# A minibinder for an IS200-like transposase domain

The surface covered by this binder is a patch of β-strands, bordered by loops and a helical edge, on the transposase IS200-like domain-containing protein of Candidatus Roizmanbacteria.

Target sequence: MPTRKDIFINCREFHIFDRTLEDHDIFNDLKIWEMFLGAVKYYSYYIKVSFSDYRRMKENDRHVIVKHEMIKANKLVDIEYHMGMPNHYHFILKQLQDNGVIHCMSRALNSITRYYNRRHKRKGPIFLPQFRSVAILSAEQLVRTSGYIHLNPWKSGLVSSLQGLINYPTSSLGIYVGVKGSTWLRTEPVMRHFHYSGIEYKKYLIGKGISE

Starting binder, 76 residues: MSKFEEVFELYRKLKRGEITRREFYRLLRENFGKDIYELADYFVDGDDPELRDEYDEQAKEEFGPLYEEYRRFRRR

Co-folded model of the target and the binder:
Amino acid sequence: MPTRKDIFINCREFHIFDRTLEDHDIFNDLKIWEMFLGAVKYYSYYIKVSFSDYRRMKENDRHVIVKHEMIKANKLVDIEYHMGMPNHYHFILKQLQDNGVIHCMSRALNSITRYYNRRHKRKGPIFLPQFRSVAILSAEQLVRTSGYIHLNPWKSGLVSSLQGLINYPTSSLGIYVGVKGSTWLRTEPVMRHFHYSGIEYKKYLIGKGISE
Amino acid sequence: MSKFEEVFELYRKLKRGEITRREFYRLLRENFGKDIYELADYFVDGDDPELRDEYDEQAKEEFGPLYEEYRRFRRR
């Protein structure tokens, strides 16, 4: 298996994706998806305290972690996109510091695997040993990739319309089109090409064949 | 003859809806081994004319000669 840590270069976006072993539909449980997304957000910073320990802290102690550890100097990746299909996930991550993508994803995947196994009284891995990645090398590729991934629930038959796609509960599309806000998702690299207009981004997706 | 002919036939069945994604990957795991089971992610999740070249390039970098064998049997 490739051990190519050098494929993850600072200041570059990557499409990060993987599926569950045996294609179990674990993300149909929205609690599992929210726990996983929470872990990815948490480990997008370099923080030594585990996500599970952080979640068990009293609120005052968590505020200390947020104030002192969730700071720019510790940011390993920016999260630009997320999608939880029933049996696989997609992210677009921009690496900000050496080994940031691997560190973020490895800890997040380990965290959700332990959480899921405890919740379901099982043992063993849930995901493939190594997640998949594709480097995004241009703004045009970033825009195309964002559109392709946002359309996945429609292409998979899980939704039949653009409104259904916007309402898909694990998708970042609602933030892109402006029906939800976000303090942490970095949509700007894509949305600058649409004049920060959700209407223009929706028109782009309609041009890919989805109906309103 | 070639195992990639069999993999490609299974992938055509998946694209035609004759088997599910779950069944496709199960058959790969059971009959073709770990490397093909993992390589498939790049052509299943990169099956878009506008993205294919970038996904193929990453798969070639990661799997080398195995990917080149697959590519000879790939169809569009």

The target's strands presented His15, Phe17 and Val134 alongside the charged Arg19 and Arg132, while Arg144 and Tyr148 lined the helical edge. All structures and outcomes came from a prediction model and its scoring of the interface, with nothing measured at the bench. Each round made substitutions in the working design, the best binder so far, and was compared with it.

## Round 1: Glu54Val, Tyr55Phe, Glu62His

These substitutions were far inferior by the score and were discarded. The model could no longer place the binder reliably. In helix 4, Glu54 and Glu62 had formed salt bridges with target Arg144 and Arg132, and Tyr55 had hydrogen-bonded to target His15. The new side chains lacked both carboxylates and the hydroxyl, so no single loss could be blamed.

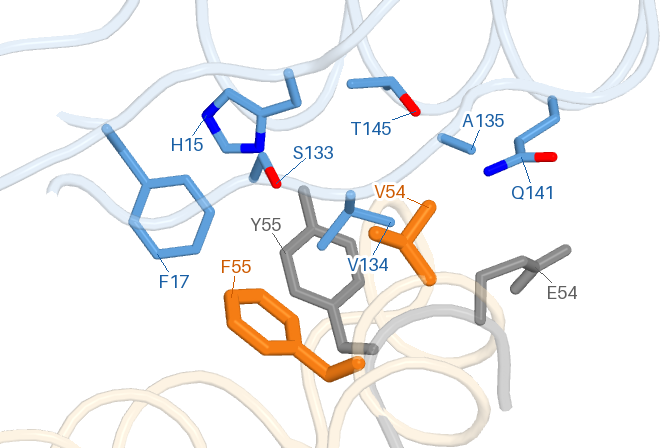
Tyr55Phe and Glu54Val laid onto the earlier pose near target His15, Phe17 and Gln141, with old side chains gray, new ones orange and target residues blue. Here and below, any dashes link polar atoms that lie close in one sampled model; the text counts only contacts that most of the models share.

## Round 2: Asp45Glu, Leu51Ile, Glu61Arg

The model judged this variant more likely to bind, and it became the working design. In helix 3, the longer Glu45 still lay against target Phe17 and His90 and added a backbone hydrogen bond with Tyr148. Ile51, in the following loop, kept contact with target Arg144 and Tyr148 but lost Thr145. Arg61 reached target Lys5. The new hydrogen bond may have helped, though its contribution was not isolated.

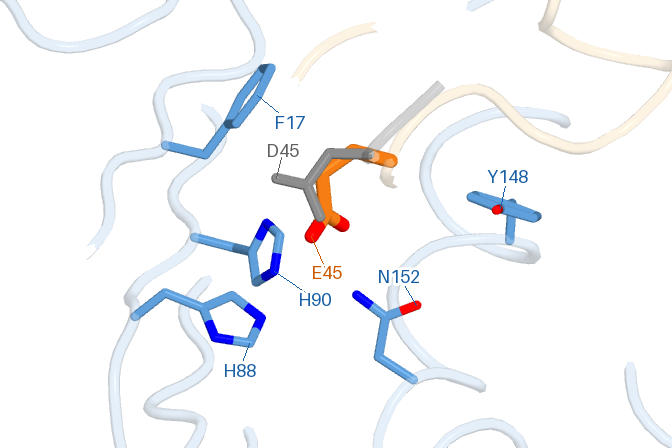
Asp45Glu with target Phe17, His90 and Tyr148.

## Round 3: Gln58Val, Glu62Phe

Binding became much less likely, by the model, and the pair was dropped. Gln58 had rested on target Val134, while Glu62 now sat near the like-charged target Asp6. With two hydrophobic residues on this stretch of helix 4, no dependable pose emerged. The old contacts did not explain so large a loss.

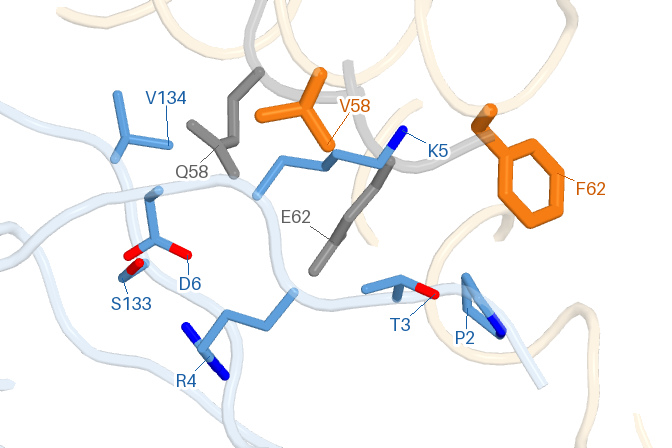
Gln58Val and Glu62Phe laid onto the earlier pose near target Asp6 and Val134.

## Round 4: Asp41Ala, Glu45Asn, Gln58Arg

By the score, this trio was greatly inferior, and it was set aside. Its placement was uncertain. Asp41, in helix 3, had bridged target Arg19 and Arg132, which alanine cannot do. Asn45 shortened the side chain facing target His90, and Arg58 brought positive charge beside target Val134. Stripping acids from opposite an arginine-bearing surface was a plausible cause.

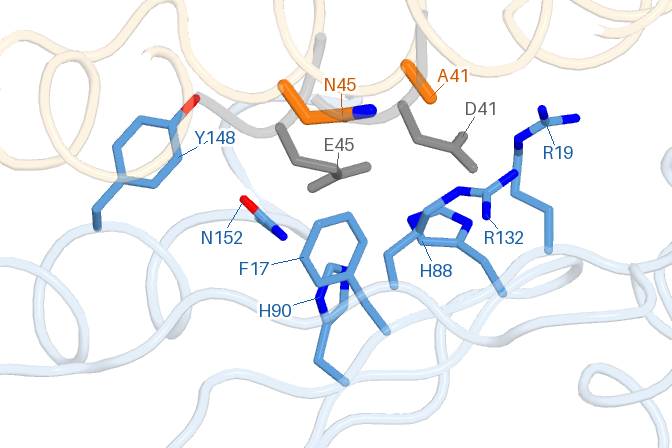
Glu45Asn and Asp41Ala laid onto the earlier pose near target Arg19, His90 and Arg132.

## Round 5: Glu38Phe, Asp41Tyr, Tyr42Val

The variant was far less likely to bind, by the model, and was not kept. Glu38 and Asp41 had both paired with target Arg132, and Tyr42 had covered target Phe17, Arg132 and Val134. Removing both charges and that ring from helix 3 left no reliable binding arrangement.

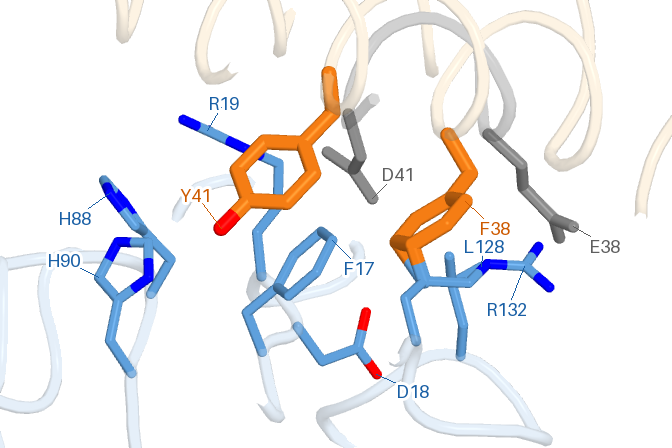
Asp41Tyr and Glu38Phe with target Arg19, Leu128 and Arg132.

## Round 6: Lys34Asp, Glu54Ala

This pair proved superior by the score and was carried forward. Lys34, in helix 3, had lacked a steady partner, whereas Asp34 settled against target Leu128. Ala54 gave up the salt bridge to target Arg144 and only grazed Val134, Ala135 and Gln141. That bridge therefore appeared dispensable, which made its loss a less likely explanation for round 1.

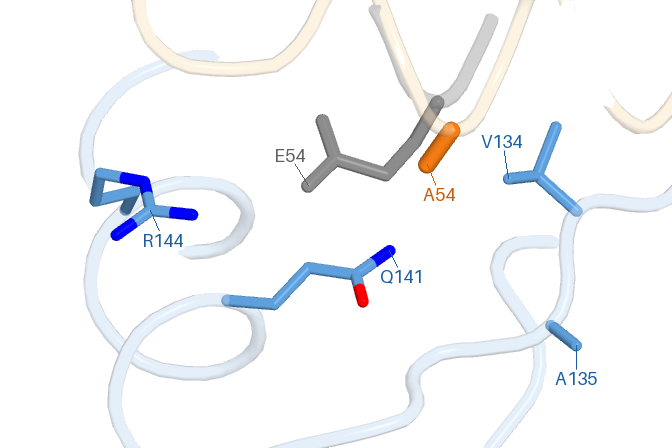
Glu54Ala with target Val134, Gln141 and Arg144.

## Round 7: Arg21Asp, Arg75Asp

The model rated binding more likely, and both substitutions joined the working design. Binder Arg21, in helix 2, had faced the like charge of target Arg19. Asp21 formed a salt bridge there and a hydrogen bond to target Asn87. Position 75, in helix 5, had no steady contact before or after, so turning repulsion into attraction at position 21 was the likelier cause. Binder Gln58 also gained a hydrogen bond to target Asp6.

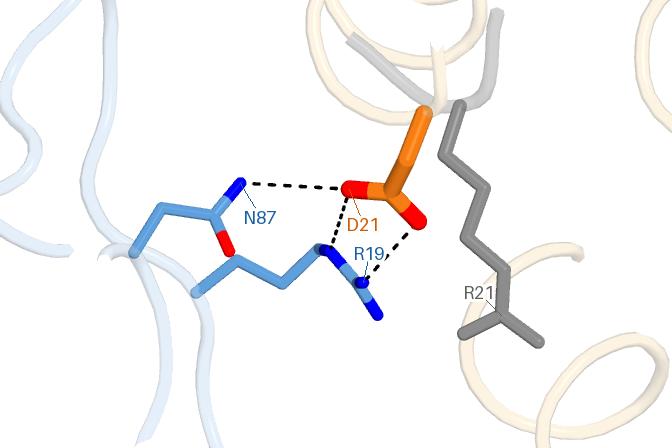
Arg21Asp with target Arg19 and Asn87.

## Round 8: Asp41Tyr, Gln58Ile

The result was far inferior by the score, and the working design stood. Tyr41 lay against target Arg19, Leu128 and Arg132 but forfeited both salt bridges. Ile58 kept contact with target Val134 and lost the hydrogen bond to Asp6. Packing alone apparently could not replace these polar interactions.

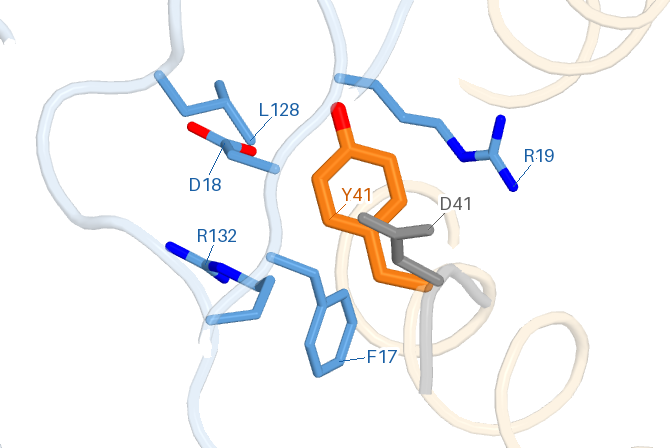
Asp41Tyr with target Arg19, Leu128 and Arg132.

## Round 9: Asp34Arg, Tyr42Val

By the model, this variant was less likely to bind, and it was rejected. Arg34 touched target Pro129 instead of Leu128. Val42 retained only target Arg132, losing Phe17, Val134 and the hydrogen bond to the Ser133 backbone. Binder Asp41 lost its bridge to Arg132 as well. Valine was probably too short to span the strands.

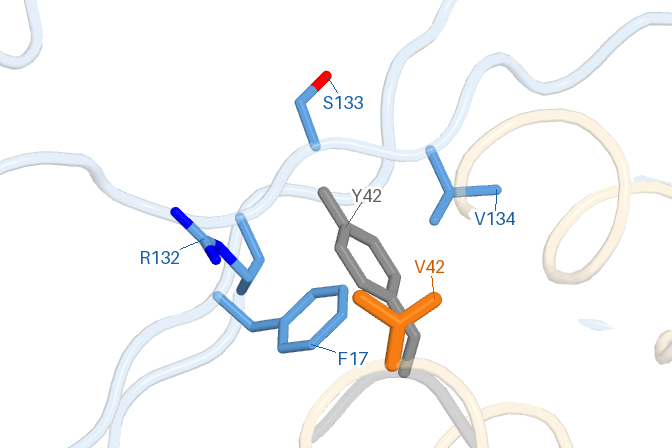
Tyr42Val with target Phe17, Arg132, Ser133 and Val134.

## Round 10: Arg22Asn, Tyr37Leu

These substitutions were superior by the score and were adopted. Binder Arg22, in helix 2, had formed a salt bridge with target Asp25. Asn22 hydrogen-bonded to both Asp25 and Asn87 while staying against Asp23. An amide can donate and accept hydrogen bonds, which may have suited these polar loops. In helix 3, Leu37 preserved the tyrosine's contact with target Leu128.

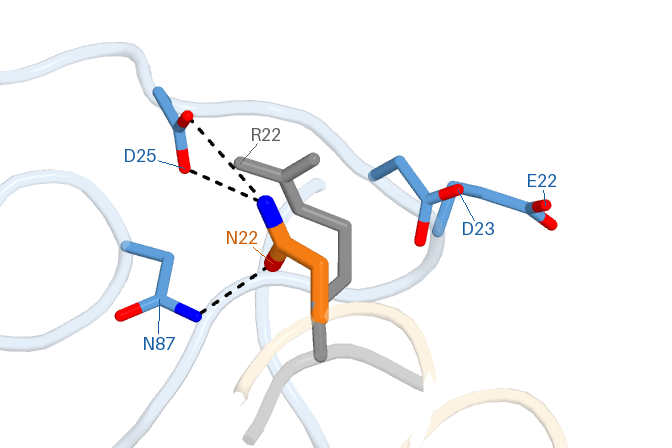
Arg22Asn with target Asp23, Asp25 and Asn87.

## Round 11: Glu45Asp, Gln58Phe

The model found binding far less likely, and neither substitution was retained. No trustworthy pose remained. Glu45 had contacted target His15, Phe17 and His90, with hydrogen bonds to Tyr148 and Asn152, and Gln58 had bonded to target Asp6. Because the starting binder had accommodated Asp45, suspicion fell more on the bulky, nonpolar Phe58.

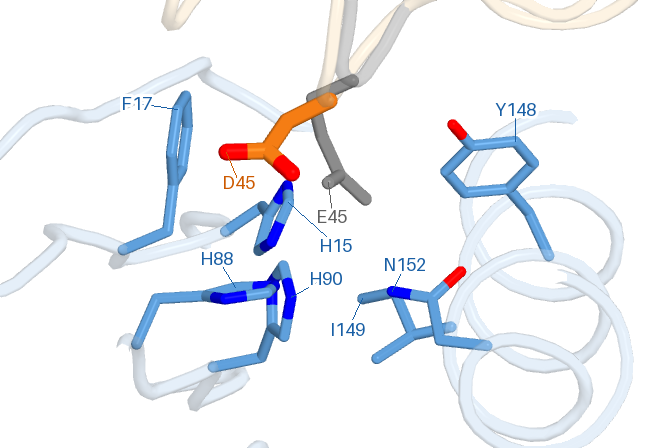
Glu45Asp with target His90, Tyr148 and Asn152.

## Round 12: Tyr25Phe, Tyr55Arg

Markedly inferior by the score, this pair was abandoned. The binder's position became uncertain. Tyr25, in helix 2, had leaned on target Arg19, and phenylalanine preserved a ring. Arg55 was the more drastic change, replacing a ring that had met target His15, Phe17 and Val134. As in round 1, the hydroxyl that bonded to His15 was gone.

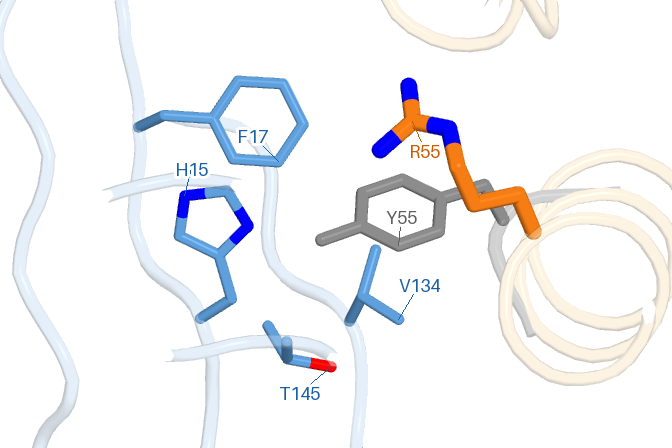
Tyr55Arg laid onto the earlier pose near target His15, Phe17 and Val134.

## Round 13: Glu38Ile, Tyr42Asn

This variant was much less likely to bind, by the model, and went no further. It could not be placed with confidence. Glu38 had only brushed target Leu128, Pro129 and Arg132, whereas Tyr42 had made broad contact with the strands. Asparagine, like valine, probably lacked the ring's reach and surface.

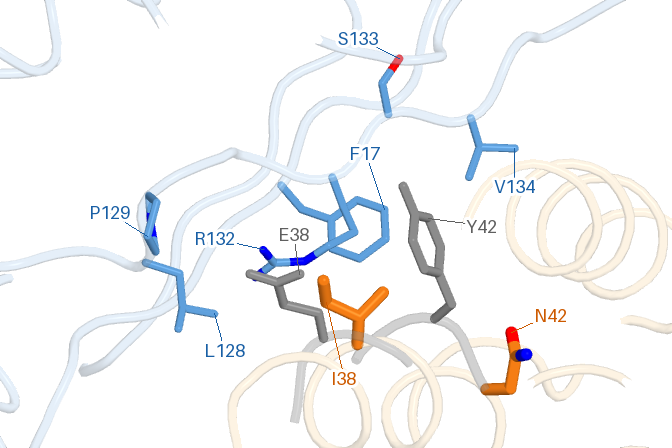
Tyr42Asn and Glu38Ile laid onto the earlier pose near target Phe17, Arg132 and Val134.

## Round 14: Tyr25Trp, Asp48Leu

The score showed this pair to be far inferior, leaving the working design unchanged. Trp25 still met target Arg19, and Leu48, in the loop, still met target Tyr148. Elsewhere, binder Asn22 lost its packing against target Asn87, and Glu45 its hydrogen bond to target Asn152, although other bonds formed. These shifts did not clearly account for the decline.

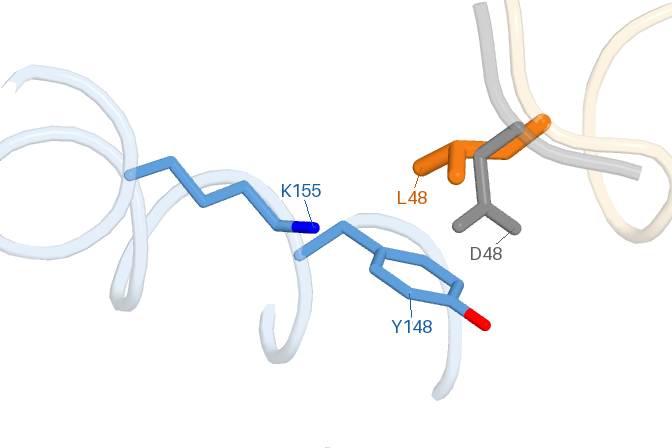
Asp48Leu with target Tyr148 and Lys155.

## Round 15: Asp21Glu, Asp41Trp

By the model, binding was far less likely, and the variant was discarded. Glu21 lost target Arg19 and Asn87 and merely skimmed Ser156. Trp41 spread across target Phe17, Asp18, Arg19, His88 and Arg132 without forming salt bridges. Both aspartate bridges to Arg19 had thus disappeared, and the added surface apparently did not compensate.

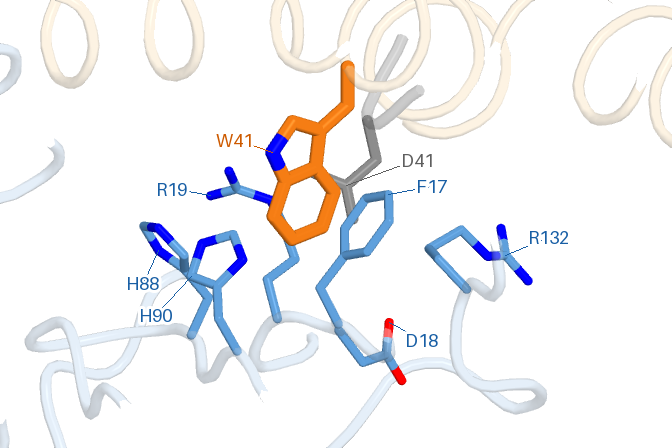
Asp41Trp with target Phe17, Arg19, His88 and Arg132.

## The final design

The best design came from round 10. It had a confidently predicted interface and was far superior to the start by the score. It carried Arg21Asp, Arg22Asn, Lys34Asp, Tyr37Leu, Asp45Glu, Leu51Ile, Glu54Ala, Glu61Arg and Arg75Asp.

Final sequence: MSKFEEVFELYRKLKRGEITDNEFYRLLRENFGDDILELADYFVEGDDPEIRDAYDEQAKREFGPLYEEYRRFRDR

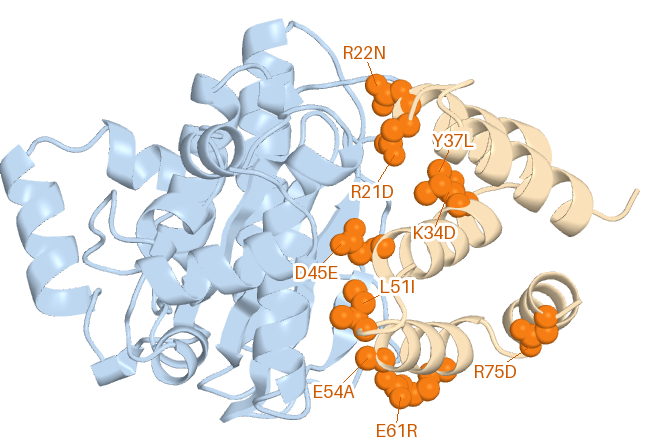
The final complex, with the target pale blue, the binder pale orange and side chains that differ from the start as orange spheres.

## What the target wants from a binder

Since substitutions always came in groups, these preferences are inferences. The predictions favored short acids at binder positions 21 and 41, both facing target Arg19, with Asp41 also reaching Arg132. They favored tyrosines at 42 and 55, whose rings covered target Phe17 and Val134 while also hydrogen-bonding to Ser133 and His15, respectively.

Around this core, they favored polar side chains: Asn22 toward target Asp25 and Asn87, Glu45 toward Tyr148 and Asn152, and Gln58 toward Asp6. Aliphatic residues suited position 37, against target Leu128, and position 51, against Arg144 and Tyr148. Alanine sufficed at 54.

The predictions argued against a positive charge at 21, trading Asp41 for aromatic bulk, shrinking Tyr42, and replacing Tyr55 or Gln58.